# Fitting a minibinder to a PTS EIIA domain

How can a small helical protein cover hydrophobic side chains while accommodating the charged and polar groups beside them? This is the problem posed by our site on a PTS EIIA type-2 domain-containing protein from Bacillota.

Target sequence: MAVKEILDKRVIDLDMTAKTKDEVIRHLAGLLMEAGYIQDLEGYVKDVYLRESEGITGIGNHVAIPHGKSDYVDHVGLAVGRTRDMVEWESYDEQPSDLFFLFAVPADSEGAKDHLRLIAELAGKLGNDSIMTKLQTAKSYDELLEAFA

Starting binder: MSLDERVWRKFPMIIAALGLVRGKIRDGAKITPEDLRALLRRILRDLGIDPDDEEKVEVVREFLDEFLEKIKGEESYEDLKRIVEVMFQ

Structure prediction before any mutation:
Amino acid sequence: MAVKEILDKRVIDLDMTAKTKDEVIRHLAGLLMEAGYIQDLEGYVKDVYLRESEGITGIGNHVAIPHGKSDYVDHVGLAVGRTRDMVEWESYDEQPSDLFFLFAVPADSEGAKDHLRLIAELAGKLGNDSIMTKLQTAKSYDELLEAFA
Amino acid sequence: MSLDERVWRKFPMIIAALGLVRGKIRDGAKITPEDLRALLRRILRDLGIDPDDEEKVEVVREFLDEFLEKIKGEESYEDLKRIVEVMFQ
């Protein structure tokens, strides 16, 4: 399963006005809910915050990968957001973030395997400057898909 | 919370850090063995593990070895395997 295969234009917002971690997480989780990836918005968000309280999810390079295994997730999903302004986010490089990949992960063992494979692929692409430029300047789902080609 | 549970909960971000390093290397970044060992030290600090506690450090290595076994045959396997080998040297 590849990142490109799970991208869904219904859960992508490349011009978010969110200014806080809470606003980012709730907006992206809302998109996942509307698209049918999760059953209980507040339950899912609580599971994401539990994970956020346990350690950092900012990978560096202004990117964060919030996530949470949750019984409220029906199938693996990935919401993608980019904010207009930098958002304070605990990160390995101690810099704020403006590009967010929110993983919705089912609580079962297959969901865990899918998540690790997807996050490794995603993070590998984020290390490529050309791909990062495409992600930071994409204005549509189709342009975002091109970064994952 | 047990050490195994702490490693498990933070494991996705450990994998993400390794993936990012792989991506940077493939893009031409000069990542030295010392840079990789420094990354391990940051991972250990985030886990609350003393780098001199060889038994606890080995727990992290075991999680990584298990993950590597599960991705054998994938394009990223050889790169990630080498990164892990170097960072634990």

All structures and effects here are computed, and none is confirmed by experiment. Each design is compared with the template, the best design so far, and mutations are always in the binder.

## R9K/K24G

Problem: What happens when helix 1 swaps arginine for lysine and loses a side chain further along?

Solution: R9K/K24G greatly reduces predicted binding. In the template, R9 forms a salt bridge with target E54 and a backbone hydrogen bond to target R51, while K24 rests on target G127. The variant cannot be placed reliably, so contacts cannot explain the loss.

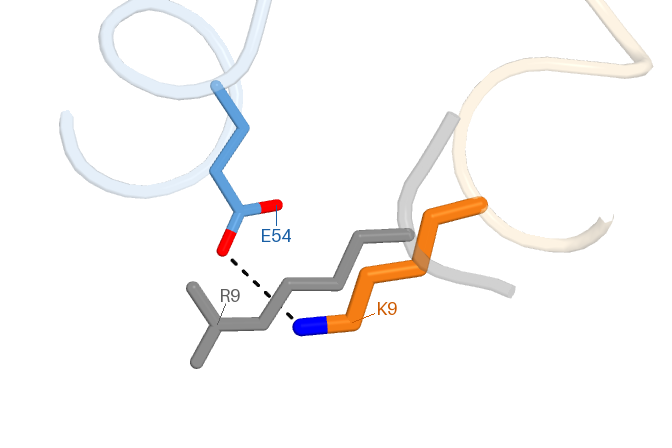
R9K beside target E54, with the old side chain gray, the new one orange and target residues blue. Each close-up shows one of several predicted models, with close polar atoms joined by dashes; some don't hold up in repeat predictions, and the text doesn't count them.

## E74Q

Problem: Does this loop glutamate need its charge?

Solution: E74Q underperforms in silico. The salt bridge with target R117 dwindles to a glancing contact. Elsewhere, binder A16 leaves target I59 and binder D27 loses its hydrogen bond to target N128, so charge may be only part of the cause.

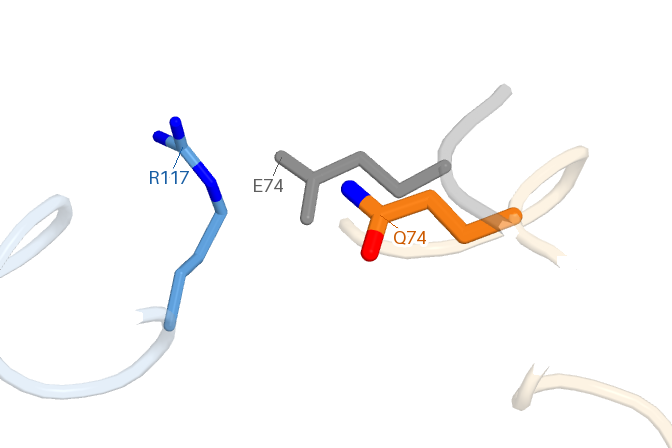
E74Q beside target R117.

## M13L/L20F

Problem: How does helix 1 fare with two reshaped hydrophobic side chains?

Solution: With M13L/L20F, the modelled interface deteriorates sharply. M13 lies against target T57, I59 and H67, whereas the branched leucine meets G55, I56 and Y92. Position 20 keeps target L126 but trades I59 for G127. This design alone cannot apportion the blame.

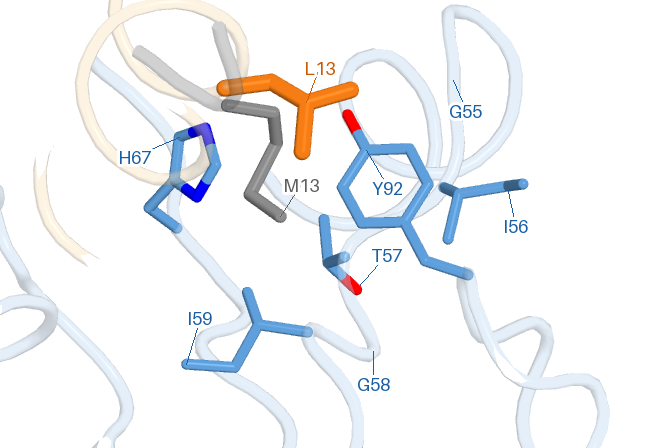
M13L among target G55, I56, T57, I59, H67 and Y92.

## I15L

Problem: Does it matter where a side chain branches?

Solution: I15L is predicted to destabilize the complex. Isoleucine touches target L116, I119 and A120, while leucine reaches only L116. The two are similarly hydrophobic, so shape probably decides the fit against this target helix.

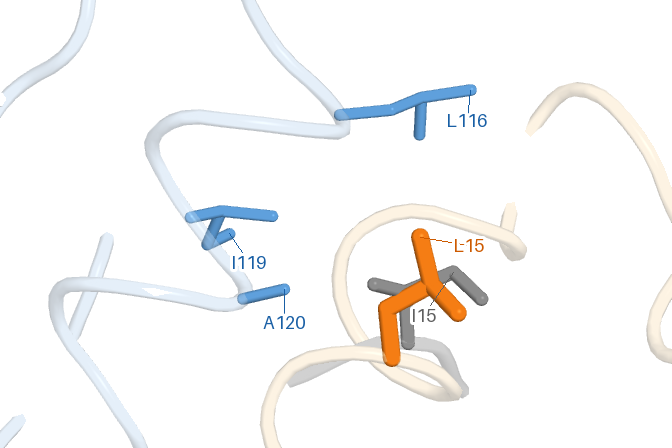
I15L against target L116, I119 and A120.

## L20F

Problem: What does the aromatic ring do on its own?

Solution: L20F improves predicted binding and enters the template. Phenylalanine keeps leucine's contacts with target I59 and L126 and adds N61 and G127, plausibly covering the patch more fully. The earlier paired loss therefore points to M13L, alone or in combination.

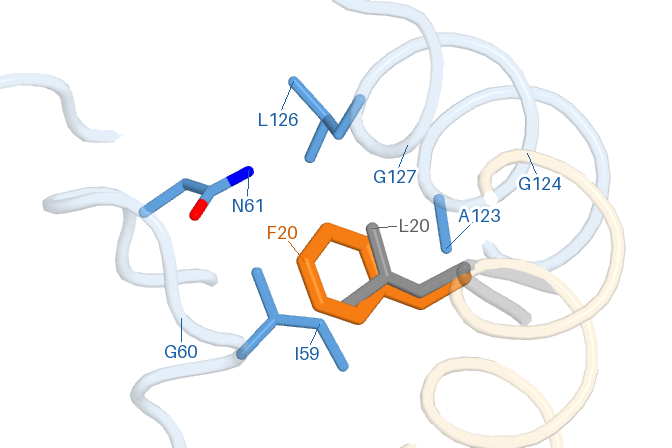
L20F near target I59, N61, L126 and G127.

## K70M

Problem: What follows when a lysine on helix 3 becomes neutral?

Solution: K70M outperforms the template in silico and is carried forward. Lysine has no stable partner in that template, whereas methionine lies against target K113 and R117. It probably settles along their hydrocarbon stems without the repulsion of another positive charge.

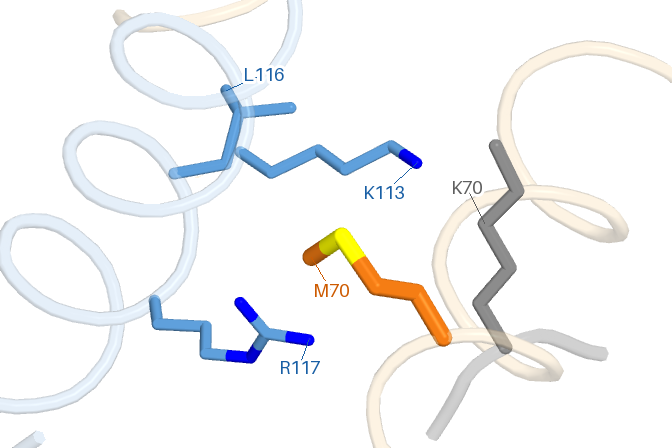
K70M beside target K113, L116 and R117.

## K10M/A17Q

Problem: What if helix 1 gives up a charge and acquires an amide?

Solution: The modelled interface improves with K10M/A17Q, and both mutations join the template. Position 10 exchanges a hydrogen bond to the backbone of target E54 for packing against G55. Where A17 has no lasting contact, glutamine touches target Y92 and hydrogen-bonds to it. Either mutation, or both, could be responsible.

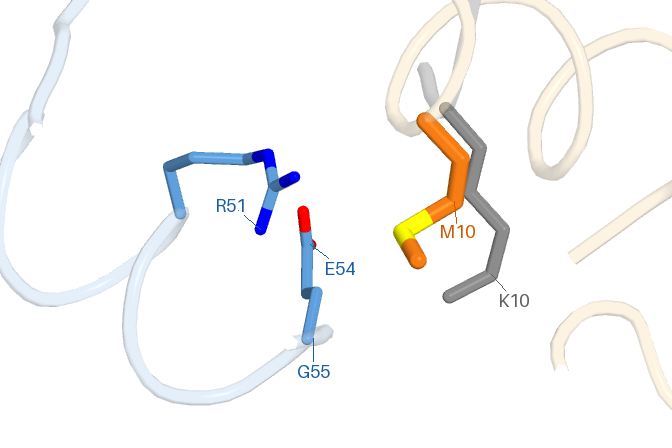
K10M near target R51, E54 and G55.

## K24Y/M70Y

Problem: How does the site respond to tyrosines on two different helices?

Solution: K24Y/M70Y is predicted to destabilize the complex severely. Position 24 leaves target G127 for K69, A112 and H115, hydrogen-bonding to the histidine, while position 70 loses target K113 and R117. Such different partners suggest that the whole binder sits differently.

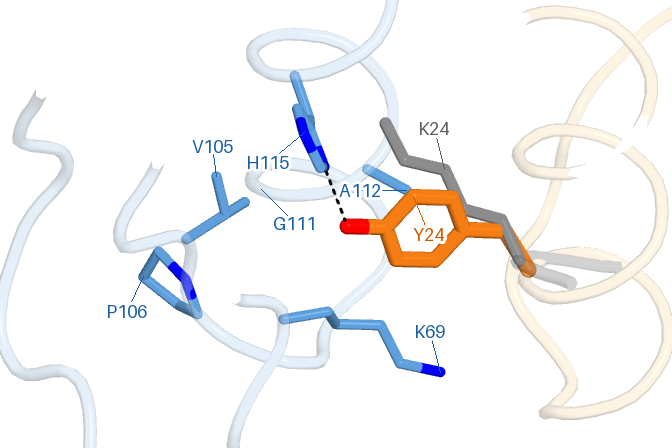
K24Y near target K69, A112 and H115, with the old binder laid onto the new pose.

## P12R/E74K

Problem: What do two new positive charges bring?

Solution: P12R/E74K underperforms badly in silico. In the template, P12 nestles against target H67, H115 and L116, and E74 pairs with target R117. No dependable arrangement emerges for the variant, so crowding at 12 and repulsion at 74 remain conjectures.

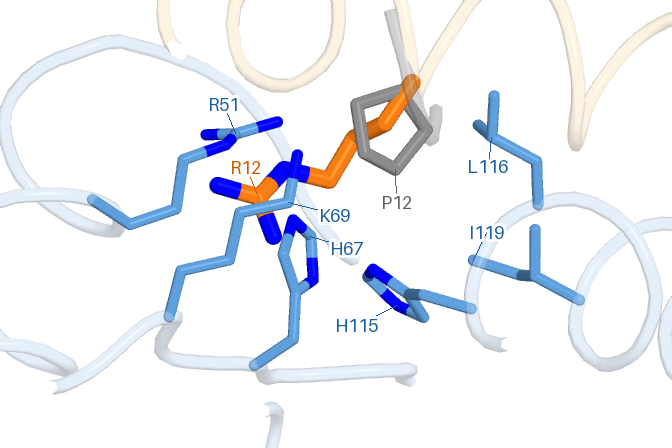
P12R near target H67, K69, H115 and L116, with the variant laid onto the earlier design's pose.

## E74Q on the current template

Problem: How does this mutation behave in a different background?

Solution: E74Q now leaves predicted binding essentially unchanged, and the template keeps E74. The salt bridge with target R117 again fades to a marginal touch. Its importance apparently depends on context, perhaps because binder M70 now also engages that arginine.

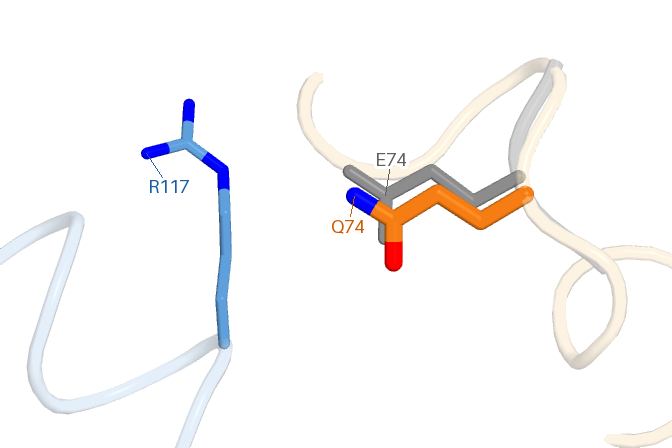
E74Q and target R117.

## D27N

Problem: What comes of neutralizing an aspartate that faces another?

Solution: D27N performs about equally in silico and is not retained. Aspartate hydrogen-bonds to target N128 and the backbone of D129, close to the latter's negative charge. Asparagine still touches N128 and bonds to D129, so relieved repulsion may offset the lost hydrogen bond.

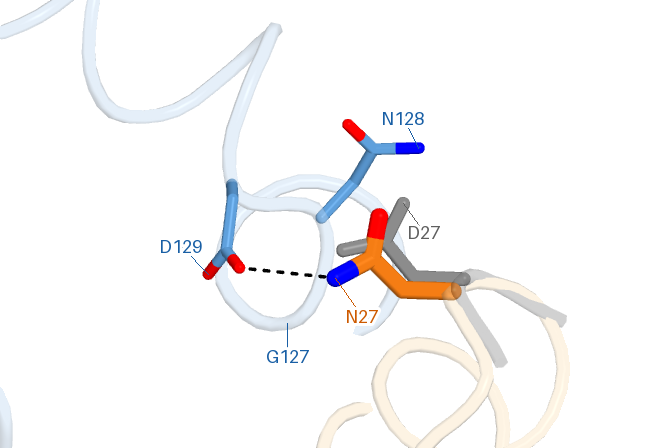
D27N beside target G127, N128 and D129.

## P12E

Problem: How does an acid compare with proline here?

Solution: Predicted binding is much reduced by P12E. Glutamate keeps target H67 and H115 and gains a salt bridge with K69, but loses L116. The ion pair probably cannot repay the cost of putting a charge where compact, nonpolar proline sits.

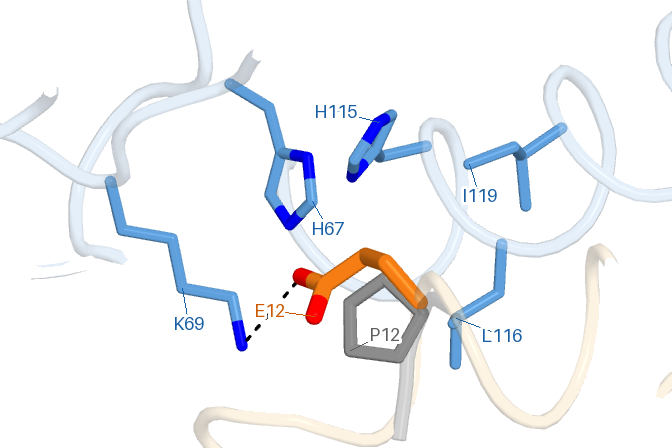
P12E among target H67, K69, H115 and L116.

## A16R

Problem: What if a small alanine becomes a long, charged arginine?

Solution: The modelled interface deteriorates greatly with A16R. Position 16 moves from target I119 to I59 as the binder shifts. Binder P12 loses target H67, and binder M13 loses target T57 and I59, suggesting that arginine pushes its neighbours out of place.

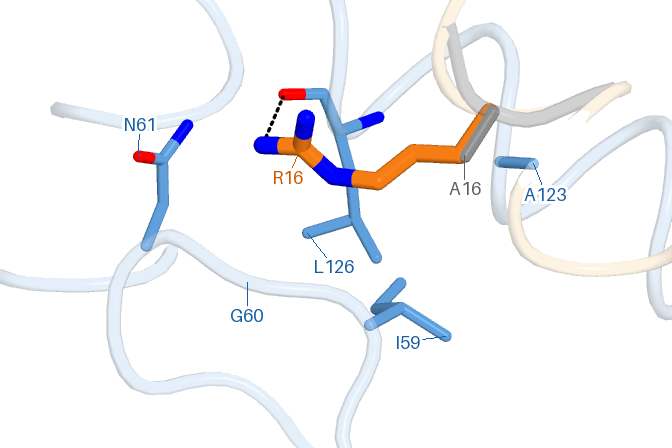
A16R near target I59, N61, A123 and L126, with the old binder laid onto the new pose.

## P12W

Problem: Does a large aromatic side chain suit proline's position?

Solution: P12W strongly underperforms in silico. Tryptophan retains target H67 and L116, loses H115 and reaches F103 and I119. Meanwhile, binder R9 and Q17 lose their hydrogen bonds to target R51 and Y92, respectively. The bulk seemingly disturbs the seating of helix 1.

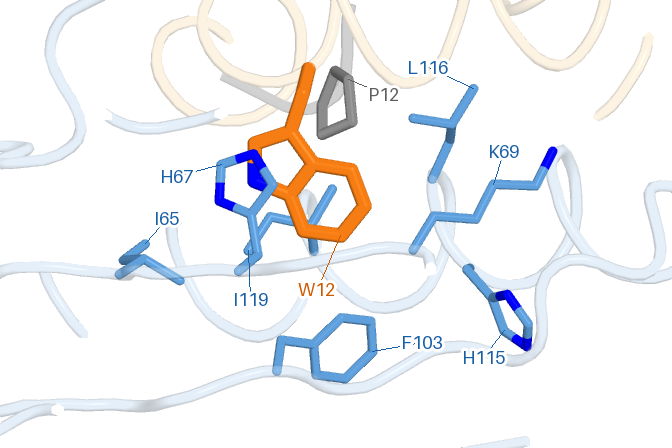
P12W among target H67, F103, H115, L116 and I119.

## E74D

Problem: Does the length of the loop's acid matter?

Solution: With E74D, predicted binding is about the same, and the template stands. Aspartate preserves the salt bridge with target R117, whose flexible side chain can presumably accommodate either length.

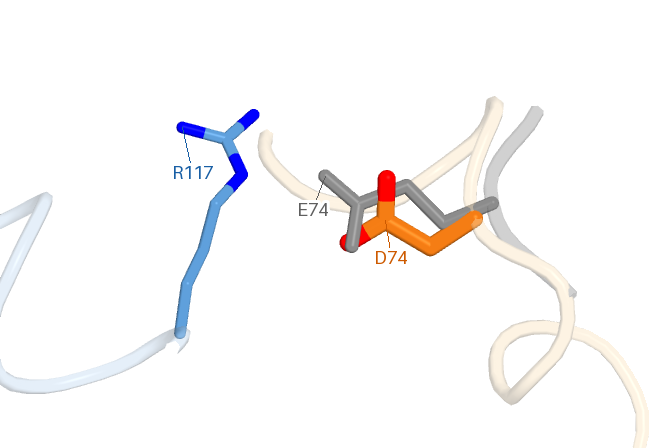
E74D beside target R117.

## A16M

Problem: How does a flexible, uncharged side chain fare in place of alanine?

Solution: A16M reduces predicted binding. Methionine adds target I59, I65 and A123 to alanine's contact with I119. However, binder M13 trades target I59 for I65, and binder R9 loses its backbone hydrogen bond to target R51. The local packing appears to come at the expense of the wider fit.

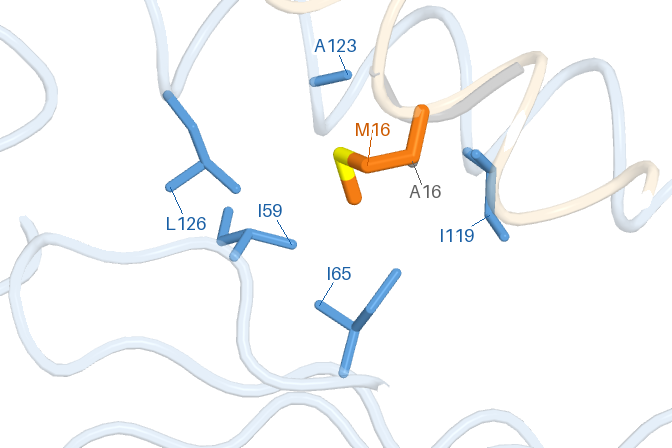
A16M among target I59, I65, I119 and A123.

## D27N/R82K

Problem: What happens when the amide at 27 accompanies a conservative swap on helix 4?

Solution: The modelled interface holds roughly steady with D27N/R82K, and neither mutation is kept. N27 again touches target N128 and hydrogen-bonds to D129, giving up aspartate's bond to N128. Neither residue at 82 consistently meets the target.

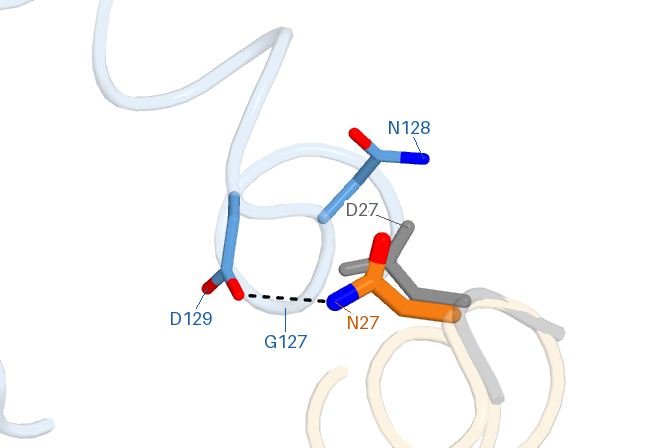
D27N near target G127, N128 and D129.

## What this target wants

The best design overall is K10M/A17Q/L20F/K70M. It far outperforms the start in silico, and its interface is predicted with confidence.

Final binder: MSLDERVWRMFPMIIAQLGFVRGKIRDGAKITPEDLRALLRRILRDLGIDPDDEEKVEVVREFLDEFLEMIKGEESYEDLKRIVEVMFQ

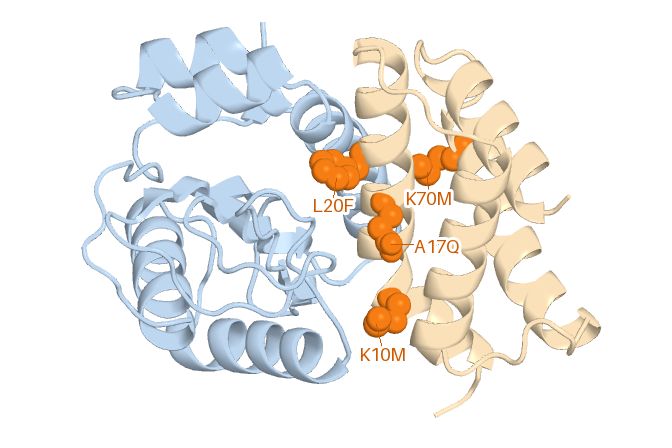
The whole final complex, with the target pale blue, the binder pale orange and side chains that differ from the start as orange spheres.

The predictions favor a binder whose first helix carries the interface, with compact residues at P12 and A16, flexible methionine at 13 against target T57, I59 and H67, and isoleucine at 15 against target L116, I119 and A120. They favor an aromatic ring at 20, beside target I59 and L126, and neutral methionine at 70, along target K113 and R117.

Binder M10 and Q17 are supported only as a pair. R9 and K24 seem worth keeping, although neither is varied alone. An acid at 74 pairs with target R117 but appears dispensable in the final background, and position 27 accepts an acid or an amide.

The predictions disfavor bulk or charge at 12 and 16, leucine at 15 and probably at 13, and the tyrosine pair at 24 and 70. Above all, they argue against gaining local contacts at the cost of unseating helix 1.